Q: The target is a DUF1232 domain-containing protein from Anaerolineae, with this sequence: MGSTETRDAEFYRKLRKTVKIWAGGEQSRANQYLDFILAGPDLFMLLSRLSRDERVSRENRAKLAGAAAYFISPLDLIPELLLGPPGLVDDIALSALVLHDVLESTDPAIVREHWEGSTDILELIRRILAVADVMVGGPIWRQLIAAARRFAPSS

The starting minibinder is: QKEIKKKLAEALKKAVEVAIKNIPSGYGKKVADFGKLIAKFLSSDDKSLRKIGLLLFERAYRIAMKVISDEEAKKKLRKLQKEAIKYFKKLQ

Backbone model:
């Protein structure tokens, strides 16, 4: 296991513990994105695993690695300032955007192979993307989500 | 495009320098390393990677604005963040 792989596994363990503790608290029950936040650790691990799968194109692996880095960045920078699990909504939105993009050129079976969450990953991605524009906070974020939706087919 | 990428990189470098000077002691290396990651993504020819780089930069910016108390440093960071967004839009 490489140093990045070891670091990601350690982050996953910490994130899963943090989300589990938060889920047992009173404020978690009022959060309308509870189910998405509960999936956050598994989404991170999916990004990490796919970023190292050679069946995924080099360009897509870079996007996946970037989304994983986005996830880990608050802990790496200033851990005492983590906003807790509600702050994961941006990370979850980015994960769905990147996974959606990757799925345009990657066999869904490969994605499912790495997914360890309890829900169907393709359905989860769809549900997150349906609310991403109201779930995330920053104006840069809203511009990037709007651009991503303009590439999605509709009729 | 080469000149705009250079200006974006300079805005990022200046923002990292301001952050290192004003964030609590002991985080300088982590901030510098994260700045290098942002620079790698923002310098890419791939639009999607540049978008991820901007998101990484924006997250670092928001964290910095929460922890920095020096109002002049915050003014510098806000100006640099606006410059970075301006140059990013020109690359699109």
């Amino acid at each position: 296991m490489g140093s990045t792989e070891t670091r990601d596994a350690e982050f996953y363990r910490k994130l899963r513990k943090t989300v589990k503790i938060w889920a047992g608290g009173e404020q978690s029950r009022a959060n309308q994105y509870l189910d998405f936040i509960l999936a956050g650790p598994d989404l991170f691990m999916l990004l990490s695993r796919l970023s190292r799968d050679e069946r995924v194109s080099r360009e897509n692996r870079a996007k996946l690695a970037g989304a994983a880095a986005y996830f880990i960045s608050p802990l790496d920078l200033i851990p005492e300032l983590l906003l807790g699990p509600p702050g994961l909504v941006d990370d979850i939105a980015l994960s769905a955007l990147v996974l959606h993009d990757v799925l345009e050129s990657t066999d869904p079976a490969i994605v499912r192979e790495h997914w360890e969450g309890s829900t169907d990953i393709l359905e989860l991605i769809r549900r997150i993307l349906a609310v991403a524009d109201v779930m995330v906070g920053g104006p840069i974020w809203r511009q990037l989500i709007a651009a991503a939706r303009r590439f999605a087919p509709s009729s | 495009q080469k000149e705009i990428k250079k200006k974006l990189a300079e805005a990022l470098k200046k923002a990292v320098e301001v952050a290192i000077k004003n964030i609590p002691s002991g985080y300088g290396k982590k901030v510098a390393d994260f700045g290098k990651l942002i620079a790698k993504f923002l310098s890419s020819d791939d639009k999607s990677l540049r978008k991820i780089g901007l998101l990484l930069f924006e997250r670092a910016y928001r964290i910095a604005m929460k922890v920095i108390s020096d109002e002049e440093a915050k003014k510098k960071l806000r100006k640099l963040q606006k410059e970075a967004i301006k140059y990013f839009k020109k690359l699109q």

A: Every structure and binding outcome here is a prediction from modeled complexes, not a measurement.

Q: The first step combines K30D, M65I and E71K. Binder Lys30, in helix 2, grazes target Asp76 and Leu77, while Met65 and Glu71 have no steady contact. What happens?

A: The variant is a much poorer predicted binder, with no reliable placement on the target. An aspartate near target Asp76 might be repelled, but the three swaps cannot be separated.

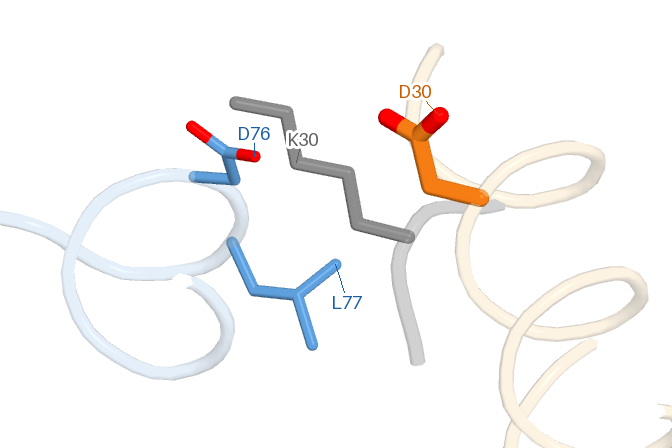
K30D is shown beside target Asp76 and Leu77, with the old side chain gray, the new one orange and target residues blue. The close-ups each come from a single predicted structure, whose polar contacts are dashed; the description keeps to bonds found in a majority of the models.

Q: What about V31M, L37G and L49W on the starting design? In helix 2, Val31 brushes target Leu77 and Leu37 brushes Ala69. Leu49, in helix 3, rests against target Ala62 and Lys63.

A: This is also a far poorer predicted binder, and its position is uncertain. Glycine could weaken the helix, or tryptophan could crowd the interface. The starting design stays the incumbent, the best so far.

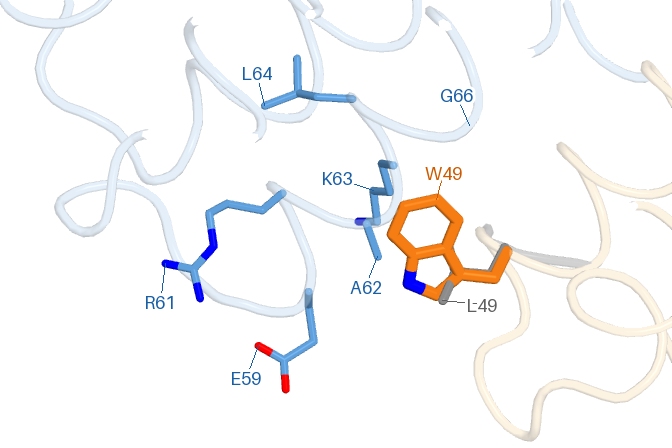
L49W is laid onto the earlier pose, near target Ala62, Lys63 and Gly66.

Q: How does F41H fare? Phe41, in binder helix 2, lies against target Gly66.

A: It gives a better predicted binder and becomes the incumbent. His41 hydrogen-bonds to the backbone of target Ala62, which a phenylalanine ring cannot do, and that probably helps. Binder Asp46 also gains a salt bridge to target Lys63, though binder Tyr27 loses its hydrogen bond to Glu80.

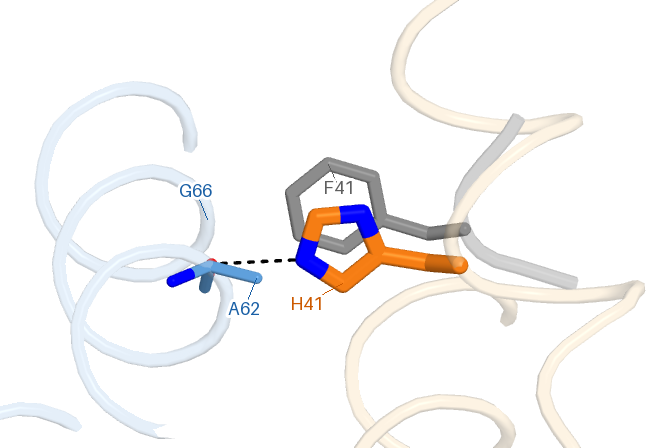
F41H is shown with target Ala62 and Gly66.

Q: With His41 in place, the next swap is L55F. Leu55, in helix 3, nestles among target Tyr70, Ile140, Trp141 and Leu144.

A: The result is a much poorer predicted binder, without a dependable pose. Phenylalanine is hydrophobic too, so the likely trouble is fitting a larger, rigid ring into space that suits leucine.

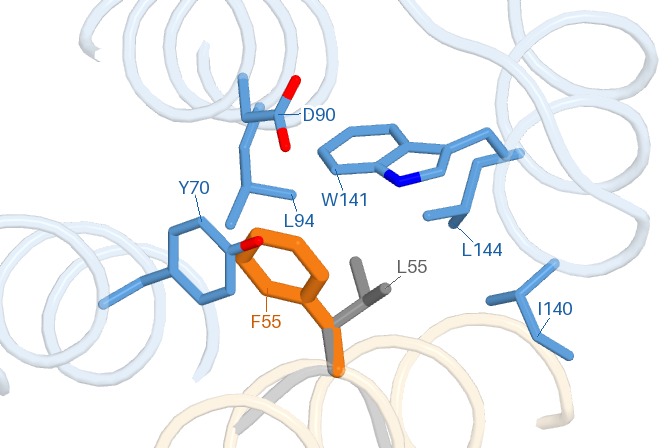
L55F is overlaid on the earlier pose, among target Tyr70, Ile140, Trp141 and Leu144.

Q: And I63Q? Binder Ile63, further along helix 3, contacts the target loop at Ser73, Pro74 and Ile78.

A: That makes a far better predicted binder, so the incumbent now carries His41 and Gln63. The glutamine hydrogen-bonds to target Ser73 and lies against Leu81. Its amide plausibly satisfies a polar group that isoleucine could only cover.

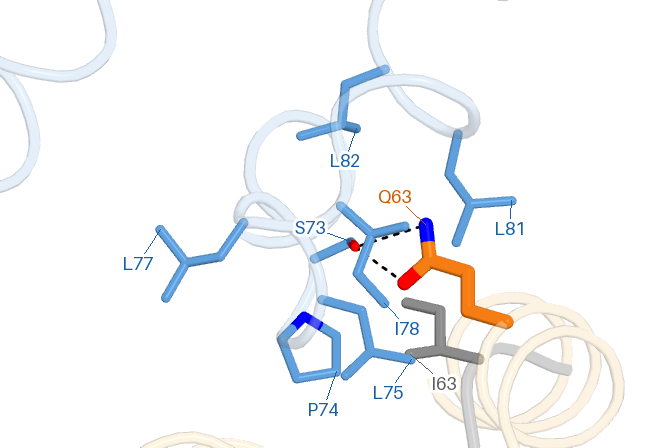
I63Q is shown near target Ser73, Pro74, Ile78 and Leu81.

Q: L55A, R59K and R62K come together in helix 3. Leu55 touches target Tyr70, Ile140 and Trp141. Arg59 leans on Tyr70, hydrogen-bonds to its backbone and forms a salt bridge with target Asp91. Arg62 only skims Tyr70.

A: Together they yield a much poorer predicted binder. Lys59 keeps the arginine's contacts, but Ala55 and Lys62 make no steady ones, and the bridge from binder Asp46 to target Lys63 disappears. Lost hydrophobic packing at position 55 is a suspect, though this step does not isolate it.

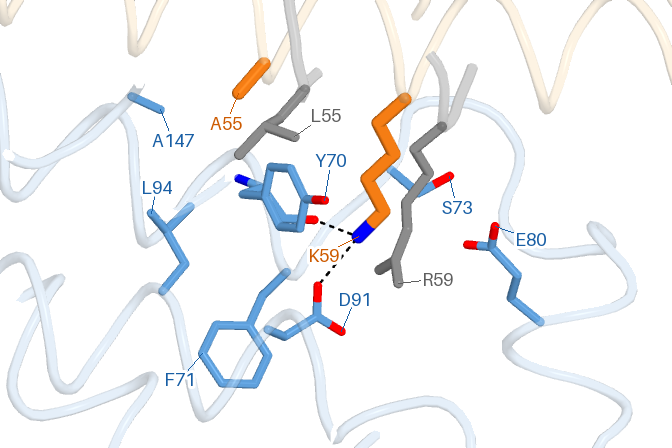
R59K and L55A are shown with target Tyr70, Asp91 and Leu94.

Q: What does A60L do? Ala60, in binder helix 3, sits against target Pro74.

A: The design becomes a far poorer predicted binder. Leu60 finds no steady contact and the binder shifts, losing the His41 hydrogen bond and a salt bridge between its Lys30 and target Asp76. There may be room for only a small side chain here.

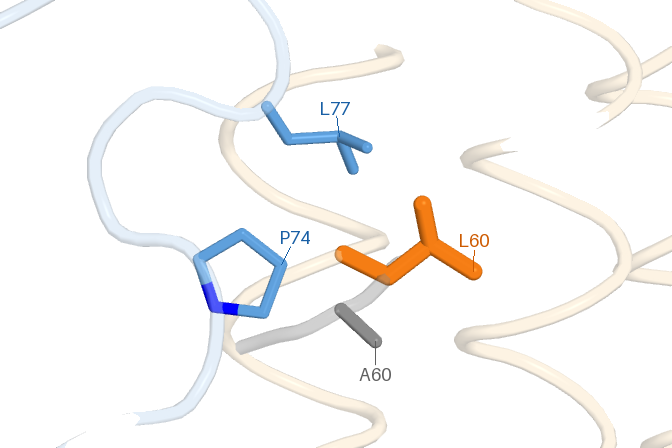
A60L is shown beside target Pro74 and Leu77.

Q: Suppose L55A is made alone, shortening the leucine that meets target Tyr70, Ile140 and Trp141?

A: Even alone, it produces a much poorer predicted binder. Ala55 reaches only Tyr70, and binder Lys51 and Phe88 lose touch with target Ile140. This swap could therefore account for the earlier triple's decline, although that does not clear the two lysines. Alanine seems to underfill a space that phenylalanine overfills.

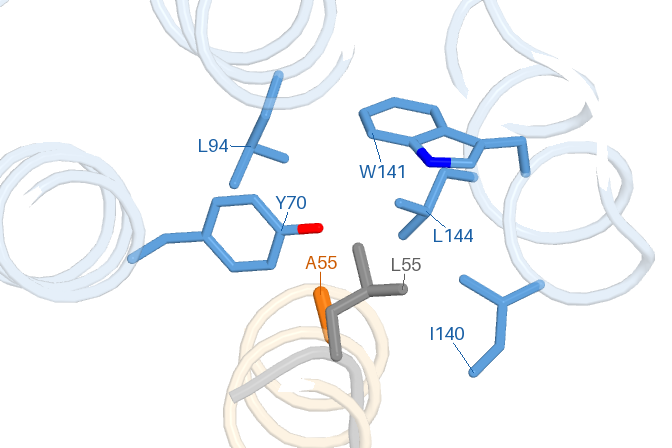
L55A is shown among target Tyr70, Ile140, Trp141 and Leu144.

Q: R59D replaces the binder arginine that holds target Tyr70 and pairs with Asp91. How does that go?

A: A far poorer predicted binder results, with no trustworthy pose. Aspartate is short, cannot donate the backbone hydrogen bond, and brings negative charge toward target Asp90 and Asp91. It probably turns attraction into repulsion.

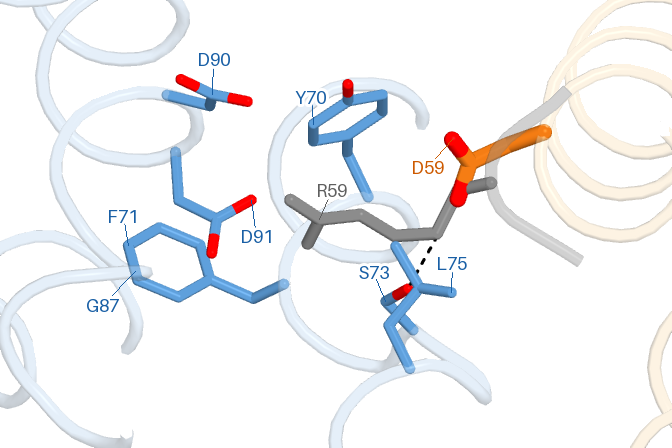
R59D is shown with target Tyr70, Asp90 and Asp91.

Q: What about I23H, K29V and R59I? Ile23, in a binder loop, just reaches target Leu75, and Lys29 in helix 2 has no steady partner. Arg59 has its links to Tyr70 and Asp91.

A: This combination is a much poorer predicted binder and cannot be placed with confidence. Isoleucine offers neither charge nor a side-chain hydrogen bond, which fits a need for both at position 59, but the other swaps may contribute.

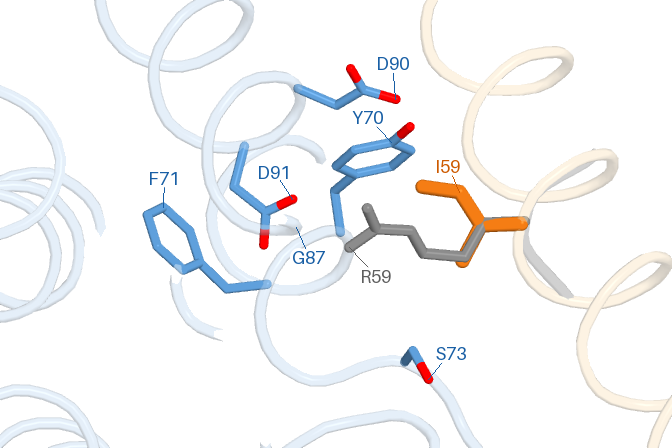
R59I is laid onto the earlier pose, near target Tyr70, Asp90 and Asp91.

Q: Now take K30L, L37V and L49D. In the incumbent, Lys30 bridges to target Asp76, Leu37 lightly touches Ala69, and Leu49 covers Ala62 and Lys63.

A: They make a far poorer predicted binder, again without a credible pose. Leu30 cannot form the salt bridge, valine is less suited to helices, and Asp49 puts charge where a nonpolar side chain was. Any of these could matter.

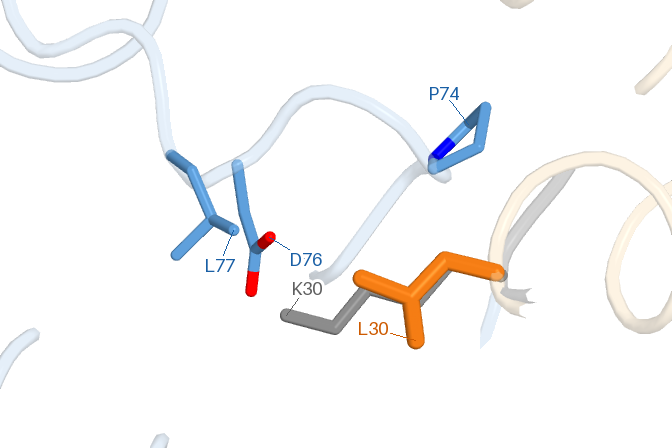
K30L is overlaid on the earlier pose, beside target Pro74, Asp76 and Leu77.

Q: L49E changes only that leucine against target Ala62 and Lys63. What follows?

A: It leaves a much poorer predicted binder whose placement is unresolved. Glutamate might seem a partner for Lys63, but target Glu59 is also close, and the site probably favors nonpolar contact with the alanine and the lysine's carbon chain. The tryptophan and aspartate variants are consistent with a preference for leucine, though both carried other swaps.

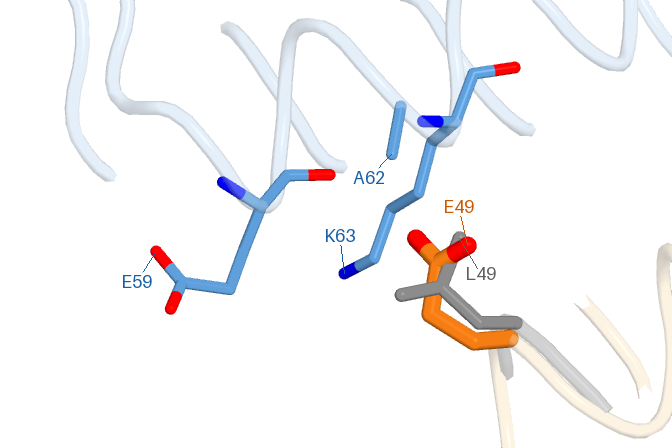
L49E is laid onto the earlier pose, with target Glu59, Ala62 and Lys63.

Q: And F34M? Phe34, in binder helix 2, spans target Ala69, Ser73 and Pro74.

A: Methionine makes this a far poorer predicted binder. Met34 touches target Ser73 and Leu77, and the pose moves. Binder Tyr27 regains its hydrogen bond to Glu80, but the His41 hydrogen bond and Lys30 salt bridge are lost. The flat ring may brace the binder better than a flexible chain does.

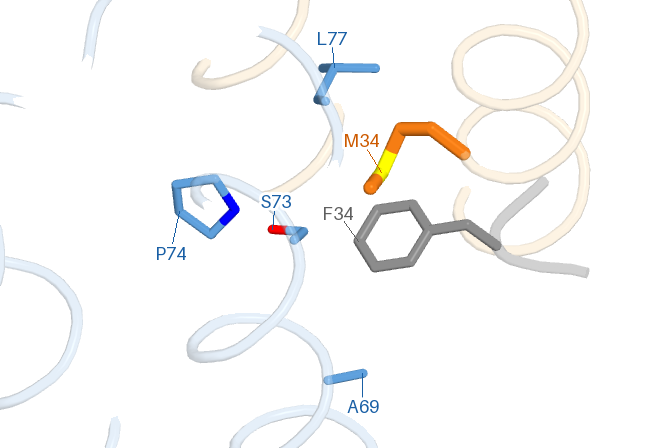
F34M is shown with target Ala69, Ser73, Pro74 and Leu77.

Q: I52D, R59Q and Q63M all alter helix 3. Ile52 lies on target Lys63 and Gly66, Arg59 engages Tyr70 and Asp91, and binder Gln63 bonds to Ser73 and touches Leu81.

A: The outcome is a much poorer predicted binder with no settled pose. The swaps put charge at a packing position, remove the positive partner of Asp91 and take away the amide that meets Ser73. Each is a plausible cause.

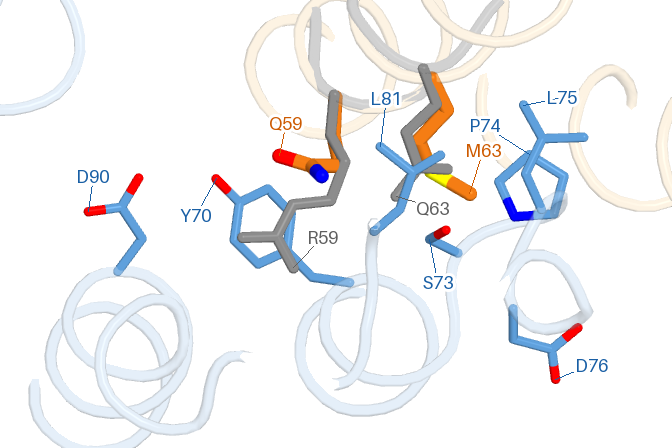
R59Q and Q63M are overlaid on the earlier pose, near target Tyr70, Ser73, Leu81 and Asp90.

Q: What of K40D, S48T and K89N? Ser48, in helix 3, grazes target Lys63. Lys40 in helix 2 and Lys89 in helix 4 make no steady contact.

A: The three give a better predicted binder and join the incumbent. Thr48 settles against target Lys63, while Asp40 and Asn89 remain without steady partners. Binder Ile52 gains contact with target Val98, and Gln63 with Ile78. Threonine's extra methyl may improve the fit, but no swap can be credited alone.

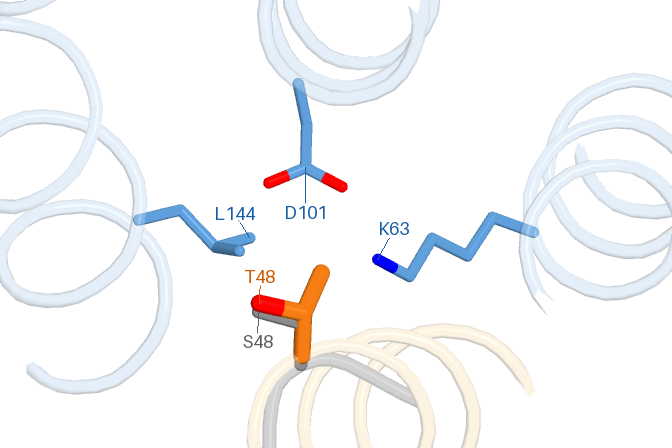
S48T is shown with target Lys63, Asp101 and Leu144.

Q: Which design is best overall?

A: The one carrying K40D, F41H, S48T, I63Q and K89N is a far better predicted binder than the start, with a confidently modeled interface. Its sequence is: QKEIKKKLAEALKKAVEVAIKNIPSGYGKKVADFGKLIADHLSSDDKTLRKIGLLLFERAYRQAMKVISDEEAKKKLRKLQKEAIKYFNKLQ

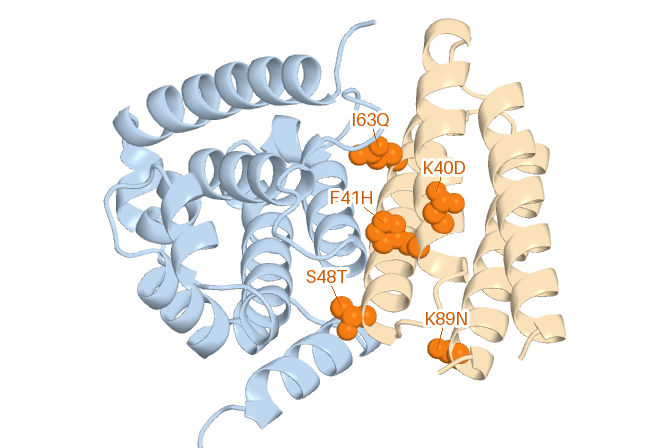
The final complex has the target in pale blue, the binder in pale orange and side chains that differ from the start as orange spheres.

Q: So what does this target want from a binder?

A: The predictions favor an interface centered on binder helix 3. Leu55 fits against target Tyr70, Ile140 and Trp141. Arg59 supplies a long, positive side chain that reaches the Tyr70 backbone and, in the final model, both Glu80 and Asp91. Binder Leu49, Ile52 and Leu56 provide nonpolar cover along the target helix from Ala62 to Tyr70, and helix 2 adds the ring of Phe34.

Around that packing, the models favor well-placed hydrogen bonds, from binder His41 to the backbone of target Ala62 and from Gln63 to Ser73 and the Leu75 backbone. Thr48 fits beside target Lys63, though its separate worth is unknown.

They argue against negative charge at binder positions 49 and 59, shrinking or enlarging Leu55, adding bulk at Ala60, and trading the ring at position 34 for a flexible chain.